The target is the RNA polymerase sigma-70 factor from Flavobacteriaceae.

Target sequence: MDQSNFKDESYLISQLKNGCKDAYGYLFKVYHKELCNYMTAICGNTKMAEDIAQQTFIKIWDNRKKLFVSKNKLKRYIFKVAYNLFIDSQRKKKKEFQLLENLKQHAYLEMIETDSSLFEERLKKVEQEIENLPEQCKRVFIMSKKEGLKYREISEQLQISIKTVEVHMAKAMKRLRAQLTIFL

Starting minibinder sequence: SESDEEDRRELNELLDRVVEVLRKLNPNGPEIIAARKRVLARASPELRRRFAAVAQIMLDMLREEARQ

Predicted structure:
């Protein structure tokens, strides 16, 4: 049995759809431990994490004919299935707990998929948003955050009121908040 | 080089401050920051400097949100 081709995700997915048990074994071998670590961080309980990880692989196998996974998105798909199984098990929980778990999912999916390439891509997006600020907002923001000037100094150099400096800073920070996460 | 080692030390100190705010918002904050430190240890000096600039902005925002 030639398993070297399973490193190609498209081939692995096609073999899974065809019911190839060696492809399923490879999937489990590659992702099981990392999925358990992910779910332990989410659940706070190693036993529950292992149960959900097991349910995840069973669900993927049972639904293999309906797999629809974009190129290079298999890991993200597997982890999303696991997270949804966790959320289903927690449906009795209050609204507050769901919000916290959504934040945990976002953070851990980012962390698990963070290689330097994803990390640098997110950094570039923040840098681009700074460059895309309206000209006066960008100028005030750079003077404050990169050059270390106090609002009074910015007011004097640009010949605008301190209140106007504050408005520009608030506008800049509001736009950047969408690109900044707790974990960047 | 000595300059690169100082930049690494300063970035790690910045991330430790981020962890203190994140601990209040996310119980897994320390583990997330530890993962960030591992990625940045393998990063170029340029990538570390670019991230440090943005991380300082992020810390300022987190501290402001914690006050509200």
């Amino acid at each position: 049995m030639d398993q070297s081709n399973f490193k190609d995700e498209s081939y692995l997915i096609s073999q899974l759809k065809n019911g190839c048990k060696d492809a399923y074994g490879y999937l489990f071998k590659v992702y099981h431990k990392e999925l358990c670590n992910y779910m332990t961080a989410i659940c706070g309980n190693t036993k529950m994490a292992e149960d959900i990880a097991q349910q995840t692989f069973i669900k993927i196998w049972d639904n293999r004919k309906k797999l629809f996974v974009s190129k290079n998105k298999l890991k993200r798909y597997i982890f999303k299935v696991a997270y949804n199984l966790f959320i289903d098990s927690q449906r009795k929980k209050k609204k507050e707990f769901q919000l916290l778990e959504n934040l945990k999912q976002h953070a851990y999916l980012e962390m698990i998929e963070t290689d330097s390439s994803l990390f640098e891509e997110r950094l570039k997006k923040v840098e681009q948003e700074i460059e895309n600020l309206p000209e006066q907002c960008k100028r005030v923001f750079i003077m404050s955050k990169k050059e270390g000037l106090k609002y009074r100094e910015i007011s004097e150099q640009l010949q605008i009121s301190i209140k106007t400096v504050e408005v520009h800073m608030a506008k800049a920070m509001k736009r950047l908040r969408a690109q900044l996460t707790i974990f960047l | 080089s000595e300059s690169d080692e100082e930049d690494r030390r300063e970035l790690n100190e910045l991330l430790d401050r981020v962890v203190e705010v994140l601990r209040k918002l996310n119980p897994n904050g320390p583990e997330i920051i530890a993962a960030r430190k591992r990625v940045l240890a393998r990063a170029s000096p340029e990538l570390r400097r670019r991230f440090a600039a943005v991380a300082q902005i992020m810390l300022d925002m987190l501290r402001e949100e914690a006050r509200q």

All structures and outcomes described here were computed, and none has been tested in the laboratory.

The first mutant, with Ile57→Met and Glu65→Ala in the binder's third helix, was predicted to bind far worse than the starting design. Ile57 had rested against target Phe141 and Lys145, while Glu65 had formed a salt bridge with target Arg177. Alanine cannot keep that charge pair, a plausible cost, but the model found no reliable placement for this binder.

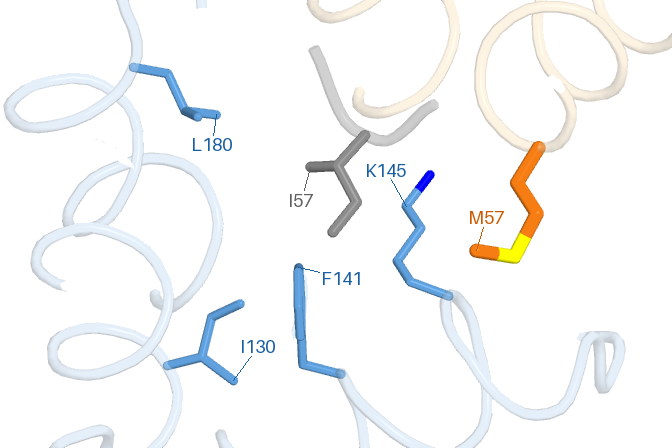
Ile57→Met overlaid on the earlier pose near target Phe141 and Lys145, with the old side chain gray, the new one orange and target residues blue. Each close-up shows one of several predicted models, with close polar atoms joined by dashes; the text counts only contacts that most of the models share.

Asn28→Phe with Leu47→Asn was expected to reduce affinity. Asn28, in the second helix, had touched target Tyr108, and Leu47, in the third, had lain against target Glu120. The resulting complex was uncertain, so added bulk at one site and added polarity at the other both remained suspects.

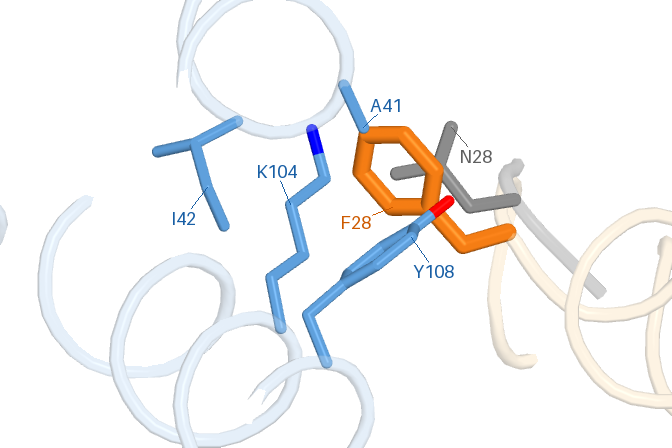
Asn28→Phe overlaid on the earlier pose near target Lys104 and Tyr108.

A mutant carrying Ala35→Tyr and Met61→Leu was also predicted to bind worse. Ala35 had met target Met111, and Met61 had reached target Met173, Arg177 and Leu180. Tyrosine may have been too large, or branched leucine less adaptable than methionine, but no dependable pose emerged to tell.

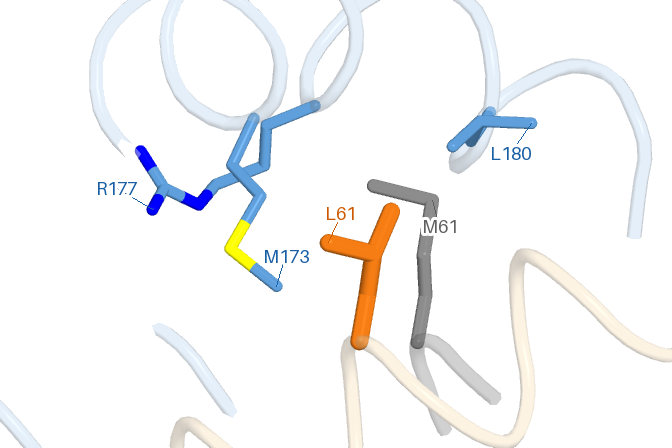
Met61→Leu beside target Met173, Arg177 and Leu180.

Val39→Ser and Arg50→Met were together expected to reduce affinity greatly. Val39 had contacted target Phe119, while Arg50 had lain along target Leu123 and paired with its acidic neighbours Glu120 and Glu127. Giving up both a hydrophobic side chain and a complementary charge may explain why the binder could not be placed with confidence.

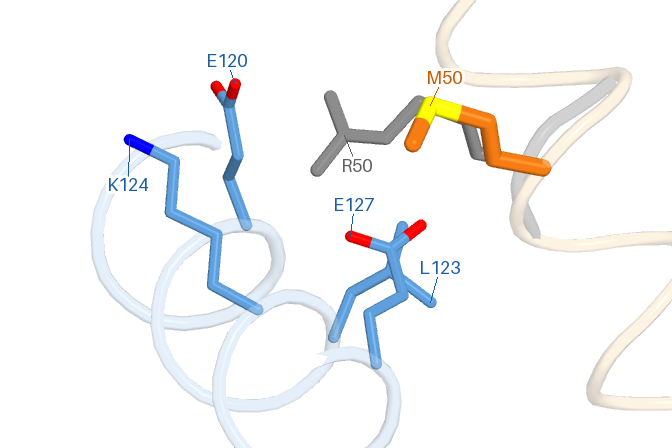
Arg50→Met overlaid on the earlier pose near target Glu120, Leu123 and Glu127.

With Leu22→Tyr and Arg50→Leu, the binder was predicted to bind far worse. Leu22, in the first helix, had made no consistent target contact, whereas leucine at position 50 could not replace arginine's salt bridges. The pose was unresolved, and a harmful effect of the tyrosine could not be excluded.

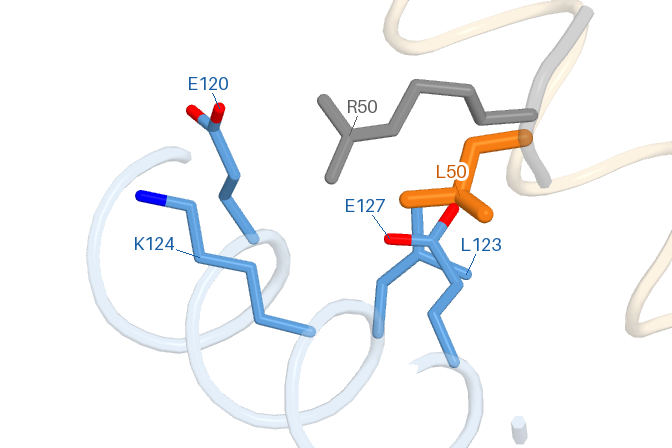
Arg50→Leu overlaid on the earlier pose near target Glu120, Leu123 and Glu127.

Ala35→Ser with Arg36→Lys left predicted affinity about the same, and neither was kept. Ser35 only grazed target Met111. Arg36 had contacted target Phe119 and hydrogen-bonded to the backbone of target Phe183. In a shifted pose, Lys36 met target Phe119 and Leu184 and paired with target Glu110, but sat near the target's positive Arg122. Gains and losses may have cancelled.

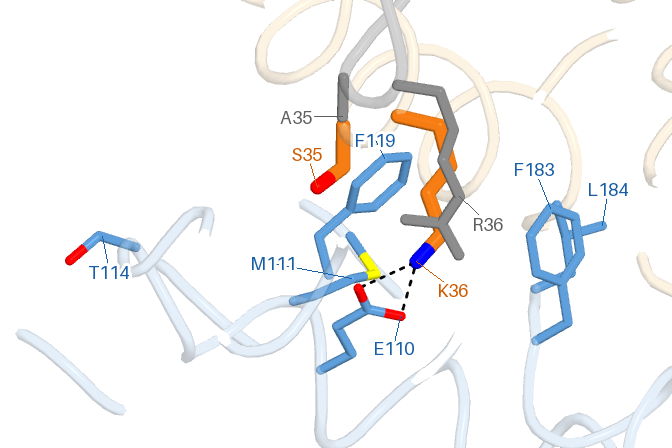
Arg36→Lys and Ala35→Ser among target Glu110, Met111, Phe119 and Leu184.

The mutant combining Ile32→Met and Phe51→Tyr was predicted to bind much worse. Ile32 had leaned on target Met111, and Phe51 on target Phe119 and Leu184. Both substitutions altered hydrophobic contacts, but without a trustworthy pose the loss could not be traced to either.

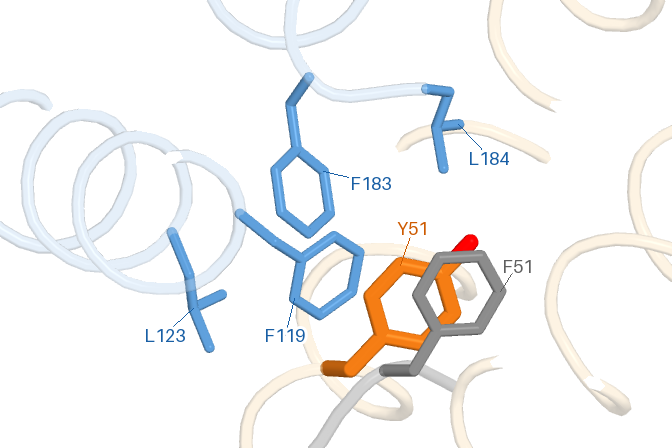
Phe51→Tyr beside target Phe119, Leu123, Phe183 and Leu184.

Arg50→His plus Met58→Ala was expected to reduce affinity sharply. Histidine, shorter and mostly neutral, probably could not maintain the salt bridges to the target's glutamates, and alanine removed most of the side chain that had touched target Leu184. The model settled on no convincing arrangement.

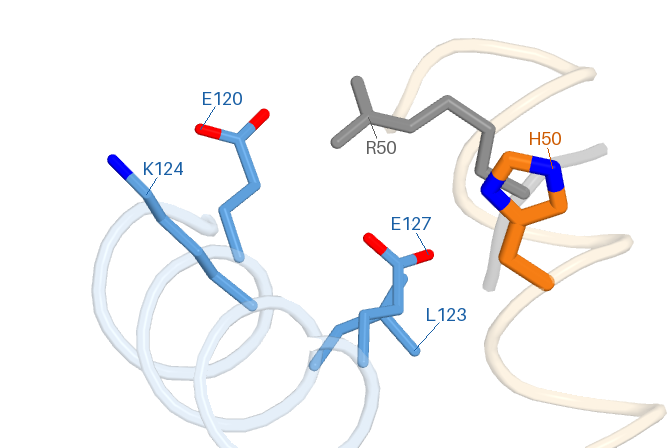
Arg50→His beside target Glu120, Leu123 and Glu127.

Arg36→His with Glu65→Asp was expected to enhance affinity greatly, and this mutant replaced the starting design as the running best. His36 gave up arginine's backbone hydrogen bond and nestled against target Ile112, Phe119 and Phe183, a hydrophobic patch that may suit a compact ring better than a long, charged chain. Asp65 preserved the salt bridge to target Arg177. The binder also shifted: its Asn26 hydrogen-bonded to the backbone of target Leu184, its Ile32 reached target Gln105 and Leu184, and its Ile57 left target Lys145. Neither substitution was tested alone, so the gain belonged to the pair.

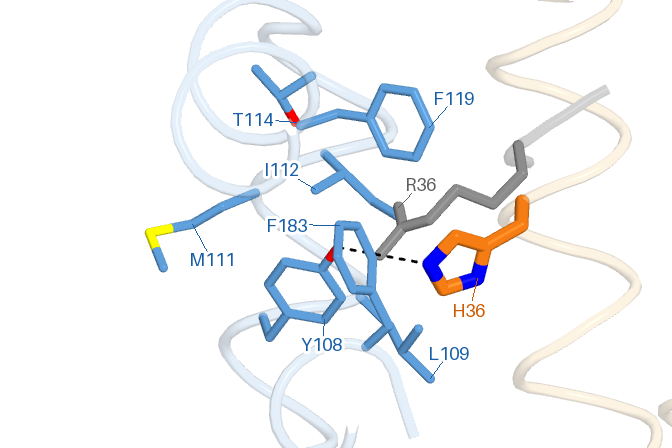
Arg36→His among target Ile112, Phe119 and Phe183.

Adding Glu31→Arg and Arg67→Glu made little difference to predicted binding, and the running best stood. Glu31 had only brushed target His106 and Leu109, whereas Arg31 hydrogen-bonded to that histidine, perhaps gaining little over bonding to water. Binder position 67, in a loop, made no lasting contact in either form.

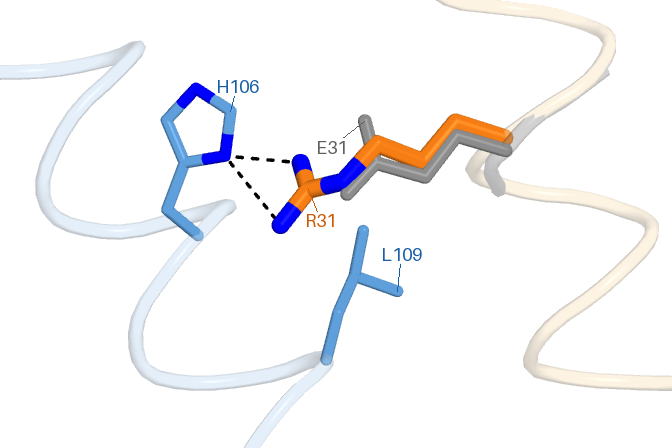
Glu31→Arg beside target His106 and Leu109.

The mutant with Arg23→Ser and Phe51→Tyr was predicted to bind better and became the running best. Binder position 23 had no stable target contact before or after. Tyr51 retained phenylalanine's contacts with target Phe119 and Phe183, though not Leu123. Elsewhere, binder Arg38, Val54 and Ile57 gained contacts with target Glu113, Phe183 and Lys145, respectively, while binder Asn26 lost its hydrogen bond and Ile32 some packing. The same tyrosine had fared poorly alongside Ile32→Met, suggesting that the accompanying substitution or the shifted pose mattered.

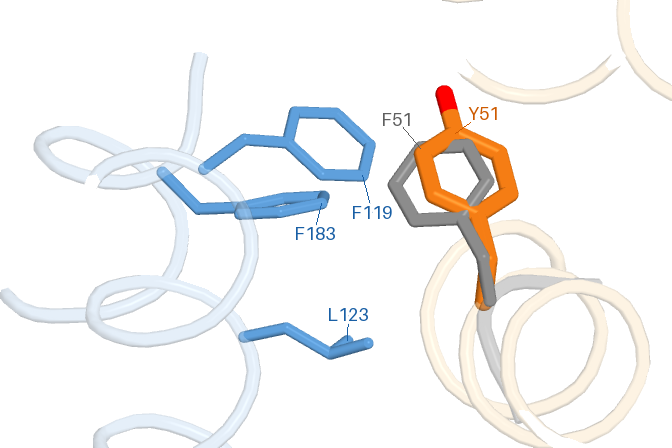
Phe51→Tyr beside target Phe119, Leu123 and Phe183.

Ile32→Glu and Val54→Phe were expected to reduce affinity substantially. Glu32 hydrogen-bonded to target Gln105, which isoleucine had simply touched, but also lay against the target's hydrophobic Leu109 and Phe183. Phe54 kept valine's contacts with target Leu123, Val126 and Phe183 and added Leu180, while binder Tyr51 lost target Phe183 and binder Ile57 lost target Leu180. The large ring may have displaced its neighbours, and a carboxylate in nonpolar surroundings may have added a penalty.

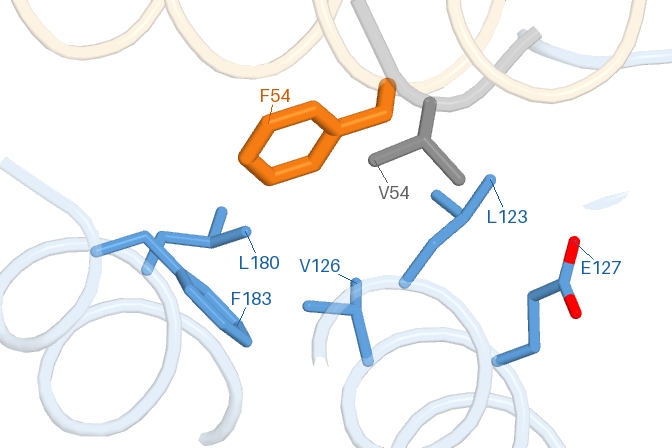
Val54→Phe among target Leu123, Val126, Leu180 and Phe183.

Carrying Tyr51→Leu and Met61→Gly, the next mutant was predicted to bind far worse. It lacked the ring that had met target Phe119 and Phe183 and the side chain that had covered target Arg177 and Leu180, and it had no well-defined pose. Glycine may also have destabilized the binder's third helix.

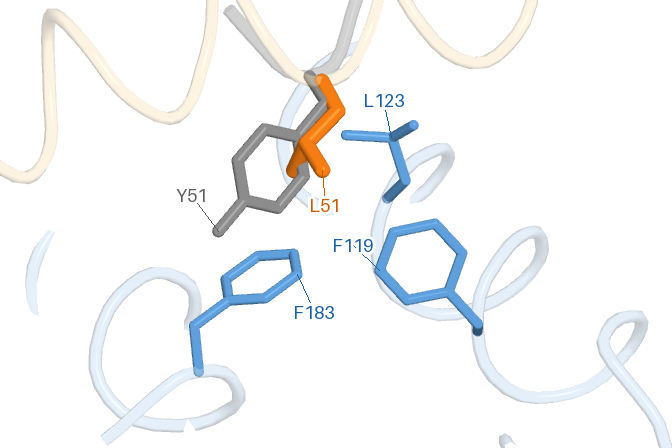
Tyr51→Leu beside target Phe119, Leu123 and Phe183.

Pairing Arg38→Ser with Tyr51→Leu was likewise expected to reduce affinity greatly. Serine could not reproduce the salt bridge from Arg38 to target Glu113, and the binder's placement was again uncertain. The two Leu51 mutants hinted that an aromatic ring mattered here, although each had also lost another interface side chain.

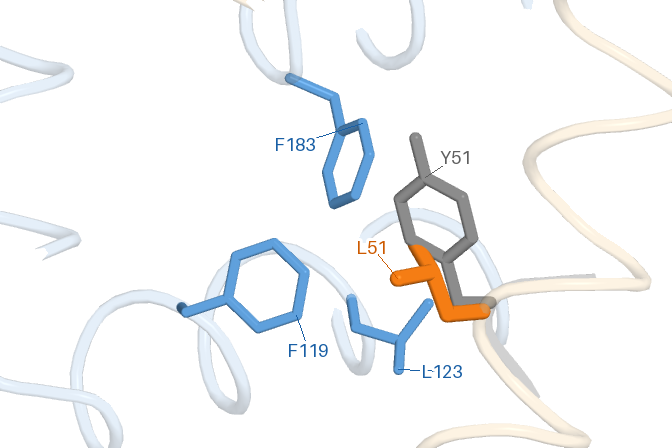
Tyr51→Leu with target Phe119, Leu123 and Phe183 nearby.

With Arg38→Glu and Leu47→Gln, the binder was predicted to bind much worse. Glu38 no longer engaged target Glu113, consistent with repulsion between like charges. Gln47 exchanged leucine's packing against target Glu120 for a hydrogen bond. The pose moved, and despite some new contacts, binder Glu31 lost target His106 and Leu109, and binder Ile32 lost target Gln105.

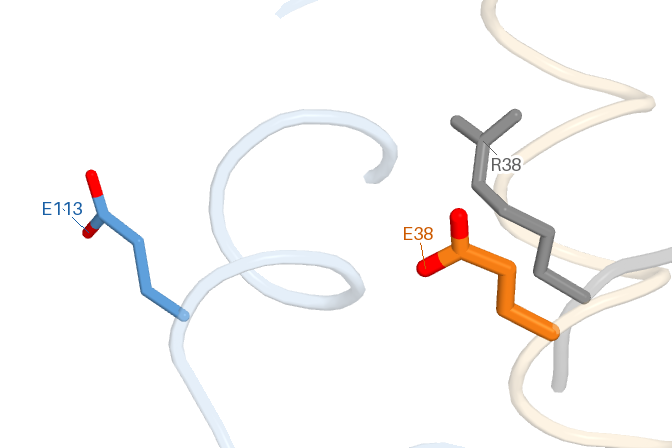
Arg38→Glu shown with target Glu113.

Asn28→Phe with Val39→Ala was expected to reduce affinity steeply. Asn28 had only skimmed target Asn102 and His106, whereas Phe28 pressed against both and against target Tyr38. Ala39 kept valine's contact with target Phe119 but no longer reached target Ile112. Thinner hydrophobic packing may have been costly, though Phe28, present in both this and an earlier unfavorable mutant, could share the blame.

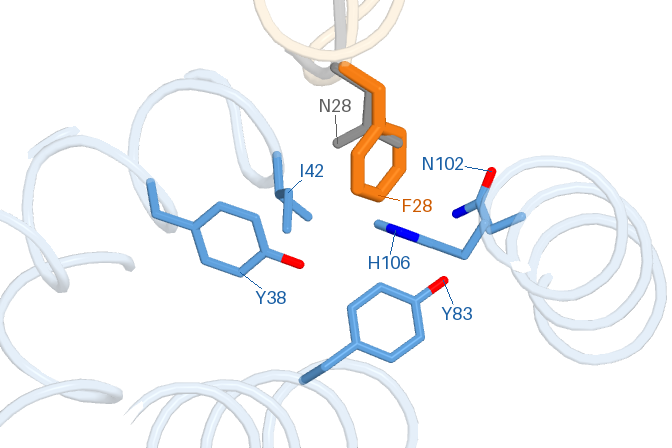
Asn28→Phe near target Tyr38, Asn102 and His106, with the old binder overlaid on the new pose.

The best design overall carried Arg23→Ser, Arg36→His, Phe51→Tyr and Glu65→Asp. It was predicted to bind far better than the starting design, with a confidently modelled interface.

Final sequence: SESDEEDRRELNELLDRVVEVLSKLNPNGPEIIAAHKRVLARASPELRRRYAAVAQIMLDMLREDARQ

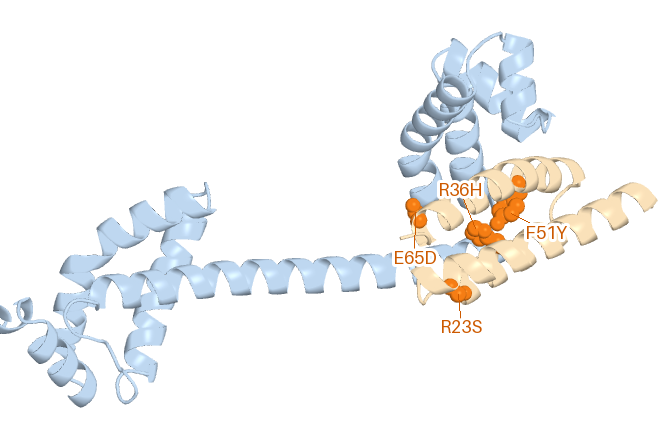
The final complex, with the target pale blue, the binder pale orange and the substituted side chains as orange spheres.

The predictions favored a binder whose second and third helices covered the target's hydrophobic surface around Phe119 and Phe183. In the best design, rings at binder positions 36 and 51, histidine and tyrosine, contacted both phenylalanines. Compact binder residues Val39 and Val54 extended the packing toward target Ile112 and Val126, respectively, while binder Ile57, Met58 and Met61 supplied larger nonpolar side chains for the surface spanning target Phe141, Leu180 and Leu184. Complementary charges bordered this core: binder Arg38 and Arg50 faced target Glu113 and Glu127, and binder Asp60 and Asp65 faced target Lys145 and Arg177.

The predictions disfavored mutants that removed the positive charge at binder position 38 or 50, shortened the side chain at 39, 58 or 61, put leucine at 51, or placed a bulky ring at 28 or 54. New contacts alone did not ensure higher predicted affinity. Because substitutions always came in pairs, each of these single-position preferences remained an inference.